The starting design was a 74-residue minibinder with three helices, modelled against acetolactate synthase from Paracoccaceae. Its first helix lay across a strand of the target, and its third helped to enclose the end of the target chain. The structures and binding effects described here were all predicted rather than measured.

Target sequence: MGAAVPVPSGQAVTLQDVIWNVPGPDGMTTRFRFVAPAIAAGVDFDTAEADMIHLCEAFAVPRLTEFGPQSEQVVISLSDRALPFGDSAPDAVQFFESYRIEDGKCLWEMF

Starting binder sequence: RTEMMRLLFQGKSLLIQIMETASPAGRQRVIAQVKAVIAAHEEIIRRGGPVSEEEYRLLARLKRALEEFERALQ

Backbone model:
């Protein structure tokens, strides 16, 4: 588990892993998966959304710029605990969001 | 942010979760959650709740995405 990543809500967020450059329906997608234990206790959706777009723009975009081929999409996830990729845990609290990357900005779209 | 928009963001989150869900049973559970979110959205509409043209358009896109995903599972 990595060091804490600052987010607007101030909740504890750590990077679990990154899944680089996977083909998706809207082009190459990179998934940044975070653990945020406080969401189990009821961090509301609006708070999670603000934290996720911040993670996209402040954490994900700089790393995409630095480390190689640009993904066209980023997925940010928050989970209340570390889960293996693909795992299904009906009692886990998770939030997911995807963004199209344009000029260093993360743009929300409904698919 | 309106309740309708919150439901739309929630539905999108659940559809993205399906892409991270490997087991067929897990996918069906999340699909049921997306359908429940759509039903909650439609109940607000049925009761005459205020819904913007943009919210109607986004709901239609969410429904289409769910249908496409369900078709791809076959």

On binder helix 1, Ser13, Ile16, Gln17 and Glu20 gathered around target Phe96, while Lys12 hydrogen bonded to target Ser98 and Glu109. Binder Leu8, Leu58 and Leu62 enclosed target Met110, and binder Leu15 and Ala65 met target Phe111. Each variant was compared with the parent sequence, meaning the best design up to that point. Below, residues belong to the binder unless marked as the target's.

The first variant changed Leu15 to Gln and Leu62 to Gly, and computed binding went down. The leucines had rested against target Phe111 and Met110, respectively. The variant could not be placed reliably on the target, so its contacts were unknown, but a polar amide and a missing side chain would plausibly cover this hydrophobic pair less well.

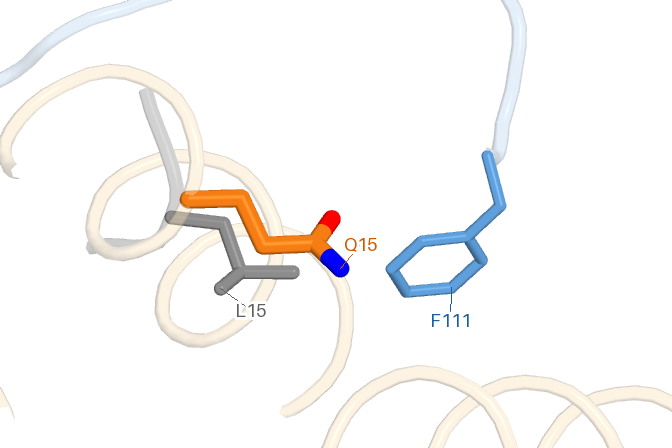
Leu15 to Gln is shown near target Phe111, with the old side chain gray, the new one orange and the target residue blue. Here and below, any dashes link polar atoms that lie close in one sampled model; the discussion ignores those that don't recur across predictions.

Changing Ser13 to Phe and Gln17 to Ile was computed to be strongly unfavorable. Ser13 had hydrogen bonded to the backbone of target Phe96, and Gln17 to target Gln94. Neither new side chain could form such bonds, and the ring may have crowded the strand, although no dependable model of the complex emerged to test this.

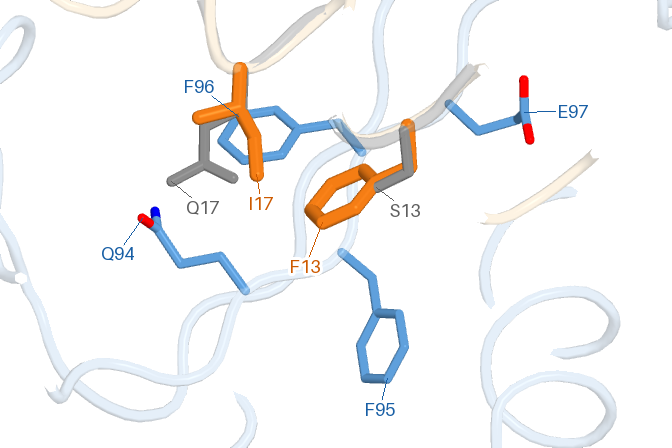
Ser13 to Phe and Gln17 to Ile are overlaid on the parent's pose beside target Gln94, Phe95, Phe96 and Glu97.

Leu58 to Tyr, on helix 3, left computed binding about the same and was not retained. Both side chains lay against target Trp108 and Met110, which suggested that the site accepted a ring but gained little from it.

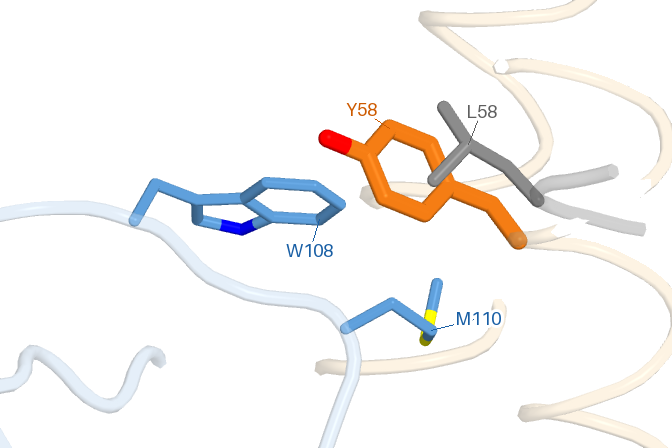
Leu58 to Tyr is shown with target Trp108 and Met110.

With Phe9 to Gly and Met19 to Arg, the modelled interaction got stronger, and both changes entered the parent sequence. Glycine gave up most of the ring's contact with target Phe45, Glu49 and Trp108, but Gln10 and Ser13 now settled against target Phe45, and Arg6 against target Asp46. Where Met19 had only grazed the surface, Arg19 formed a salt bridge with target Asp26 and lay against target Phe111. Closer seating of the helix, the new charge pair or both could have accounted for the gain.

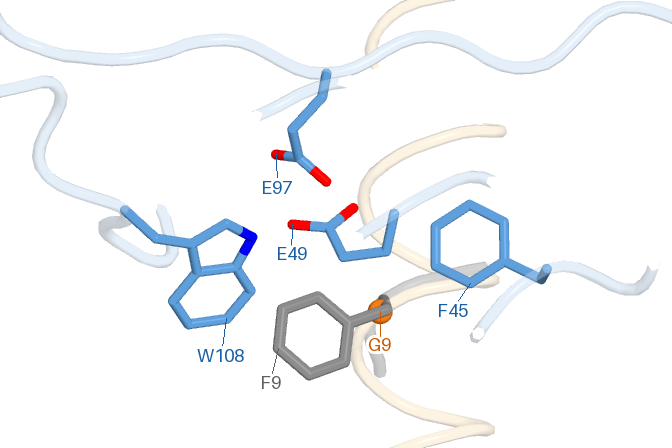
Phe9 to Gly is shown with target Phe45, Glu49, Glu97 and Trp108.

Arg61 to Ile was inferior by the score. Isoleucine preserved the contact between this helix 3 position and target Met110, but it could not replace arginine's hydrogen bonds to the backbone of target Met110 and Phe111. Their loss was the likely cost, though Phe69 also lost contact with target Phe111.

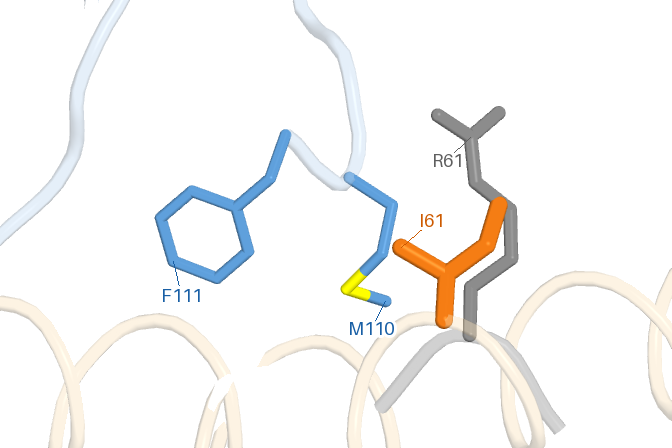
Arg61 to Ile is shown beside target Met110 and Phe111.

Thr21 to Ser together with Arg29 to Ile made the modelled interaction weaker. In the loop after helix 1, serine turned a glancing contact with target Ser88 into a hydrogen bond. On helix 2, however, isoleucine lost arginine's contact with target Pro90, and Phe69 again left target Phe111. The separate effects of the two changes were unresolved.

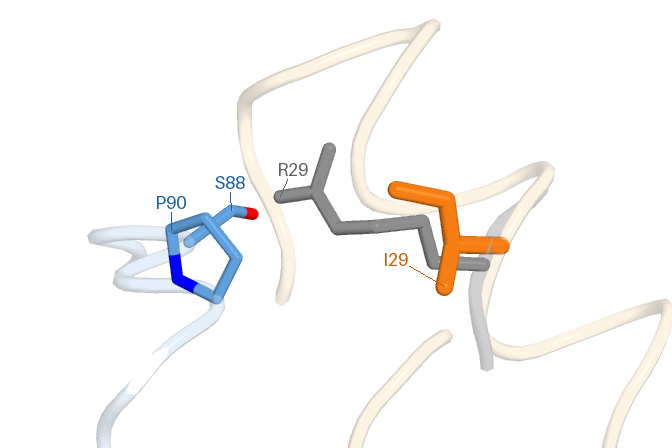
Arg29 to Ile is shown with target Ser88 and Pro90.

Arg1 to Lys was computed to be favorable and was carried forward. The arginine had merely brushed target Asp46, whereas lysine formed a salt bridge with Glu49 on the same target helix. Since both side chains are positive, the benefit probably came from better placement of the charge.

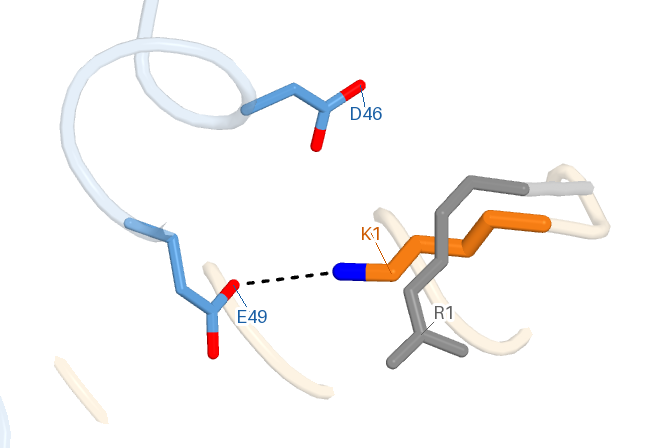
Arg1 to Lys is shown near target Asp46 and Glu49.

When His41 was changed to Met and Gly49 to Ile, computed binding went up, and the pair joined the parent sequence. These positions, in helix 2 and the following loop, had no lasting contact with the target before or after. Elsewhere, Ser13 gained packing against target Phe96, and Glu20 against target Phe85. An indirect effect through the binder's fold was possible, but the contacts did not establish a cause.

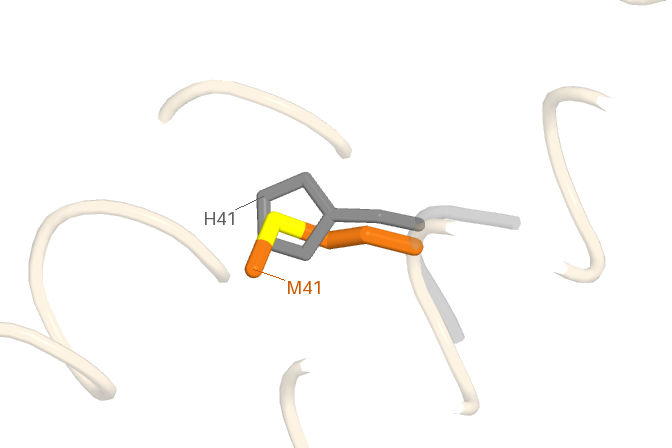
His41 to Met is shown with no target residue near enough to draw.

The variant combining Leu15 to Ile with Phe69 to Gln was superior by the score and became the parent sequence. Isoleucine met target Phe111 as leucine had, and neither residue at position 69, on helix 3, held a stable target contact in this comparison. The contacts therefore left the improvement unexplained.

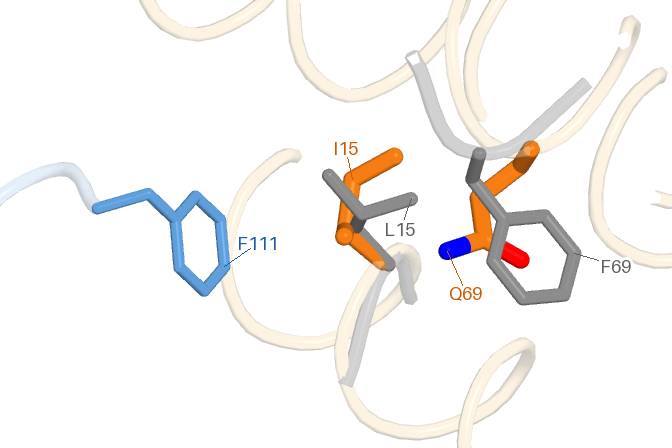
Leu15 to Ile and Phe69 to Gln are shown with target Phe111.

Arg29 to Leu was computed to be roughly neutral, so arginine stayed. Leucine only skimmed target Pro90, against which arginine had rested, while Thr21 gained contact with target Ser88. The proline contact may have mattered little, or the new loop contact may have compensated.

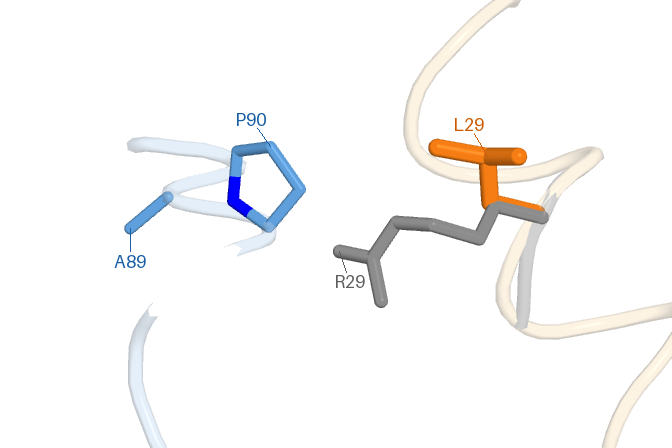
Arg29 to Leu is shown beside target Ala89 and Pro90.

Changing Gln10 to Glu and Arg19 to Met lowered computed binding. Position 10 remained against target Phe45. Methionine kept the contact with target Phe111 but lost both the packing on target Pro25 and the salt bridge to target Asp26. Those losses offered a likely explanation, although a new negative charge near the target's acidic helix could also have contributed.

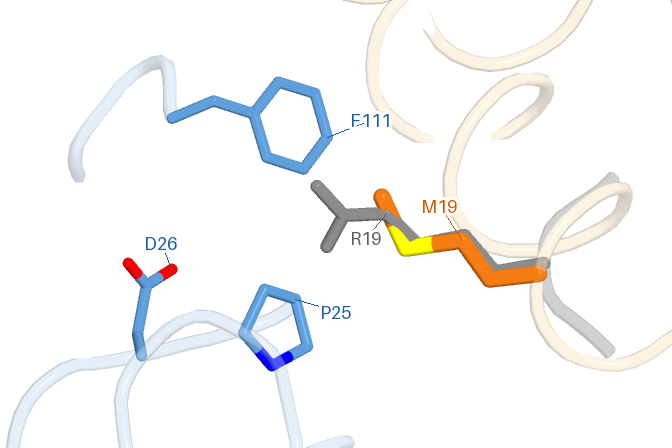
Arg19 to Met is shown with target Pro25, Asp26 and Phe111.

Arg19 to Val, made alone, was computed to be unfavorable. The short side chain lost arginine's contacts with target Pro25, Asp26 and Phe111 and scarcely reached target Arg31. Because it isolated position 19, this variant supported the inference that a long, positive side chain was useful there.

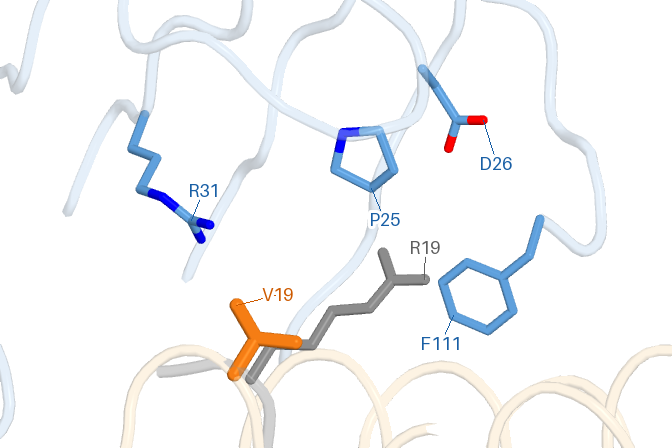
Arg19 to Val is shown among target Pro25, Asp26, Arg31 and Phe111.

Leu62 to Ile made the modelled interaction much weaker. Isoleucine still touched target Met110, but Ser13, Glu20 and Leu58 lost their packing against target Phe96, Phe85 and Trp108, respectively. Isoleucine branches closer to the backbone than leucine, and that difference in shape may have shifted the helices enough to disturb distant contacts.

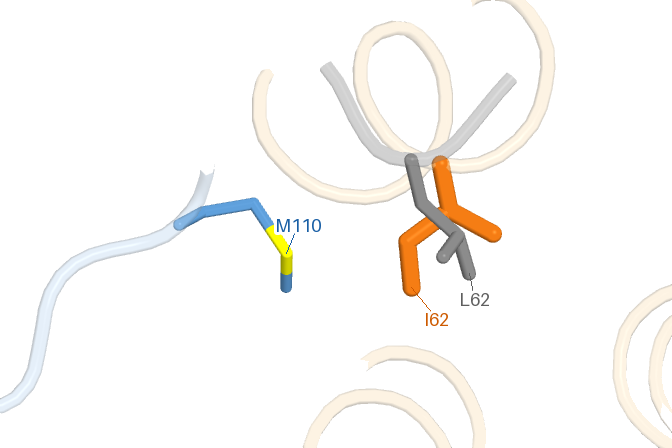
Leu62 to Ile is shown next to target Met110.

The combination of Ile15 to Phe and Glu20 to His was inferior by the score. Position 15 stayed against target Phe111. Histidine replaced glutamate's salt bridge to target Arg31 with a hydrogen bond and packing, and it kept contact with target Phe96 but not target Phe85. Thr21 gained contact with target Ser88, while Arg61 no longer lay against target Met110. Either the lost charge pair or the added bulk at position 15 could have been responsible.

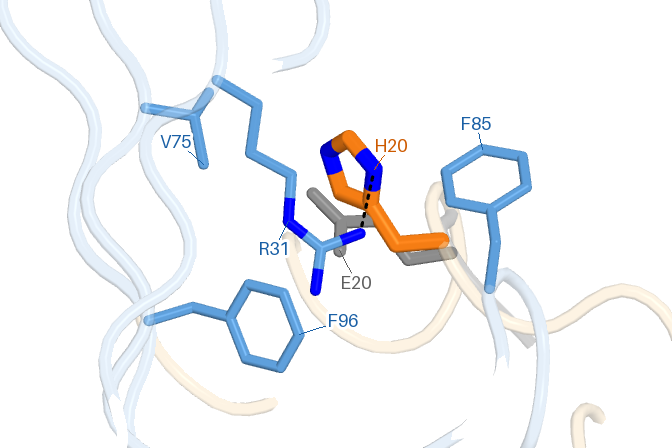
Glu20 to His is shown with target Arg31, Val75, Phe85 and Phe96.

With Gln10 to Val and Ile16 to Tyr, computed binding went down sharply. Valine retained the contact with target Phe45. Tyrosine covered much the same surface as isoleucine, exchanging target Glu97 for target Val75, and added hydrogen bonds to target Asp26, Gln73 and Ser98. Leu58, however, parted from target Trp108. The larger residue may have displaced the binder, though its effect was not separated from that of valine. Extra hydrogen bonds did not ensure a better prediction.

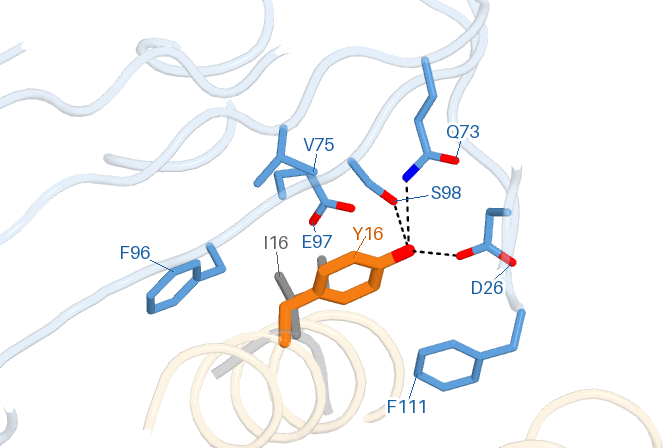
Ile16 to Tyr is shown with target Asp26, Gln73, Val75, Phe96, Glu97, Ser98 and Phe111.

Ile15 to Tyr was computed to be highly unfavorable. Tyrosine still met target Phe111, and Leu62 gained contact with that ring, but Ile16 and Arg19 both lost it. Ser13 also lost its packing against target Phe96. The bulky side chain appeared to engage the target at its neighbors' expense, a reading consistent with the earlier variant carrying Phe15.

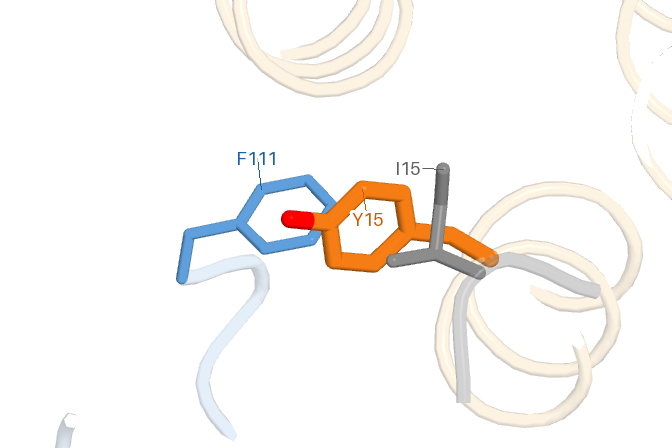
Ile15 to Tyr is shown beside target Phe111.

The best design overall thus carried Arg1 to Lys, Phe9 to Gly, Leu15 to Ile, Met19 to Arg, His41 to Met, Gly49 to Ile and Phe69 to Gln. It was far superior to the starting design by the score, and its interface was predicted with confidence.

Final binder sequence: KTEMMRLLGQGKSLIIQIRETASPAGRQRVIAQVKAVIAAMEEIIRRGIPVSEEEYRLLARLKRALEEQERALQ

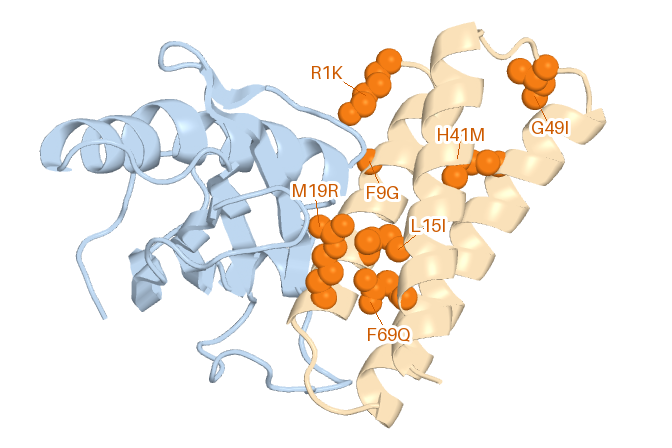
The final complex is shown with the target pale blue, the binder pale orange and the side chains that differ from the start as orange spheres.

For this target, the predictions favored a closely seated helix 1 with aliphatic side chains at its center: Ile15 against target Phe111, and Ile16 spanning target Phe96 and Phe111. Small, polar Ser13 bonded to the target backbone, as did Lys12, which was never varied. On helix 3, the predictions favored leucine at position 62 against target Met110 and an arginine at position 61 able to bond to the target's terminal backbone, while position 58 accepted leucine or tyrosine. Around this center they favored complementary charges, with Lys1, Arg19 and Glu20 paired with target Glu49, Asp26 and Arg31, respectively.

The predictions argued most directly against tyrosine at position 15, valine at 19 and isoleucine at 61 or 62. Aromatic residues at 13 and 16 also looked best avoided, although each was tested only alongside another change.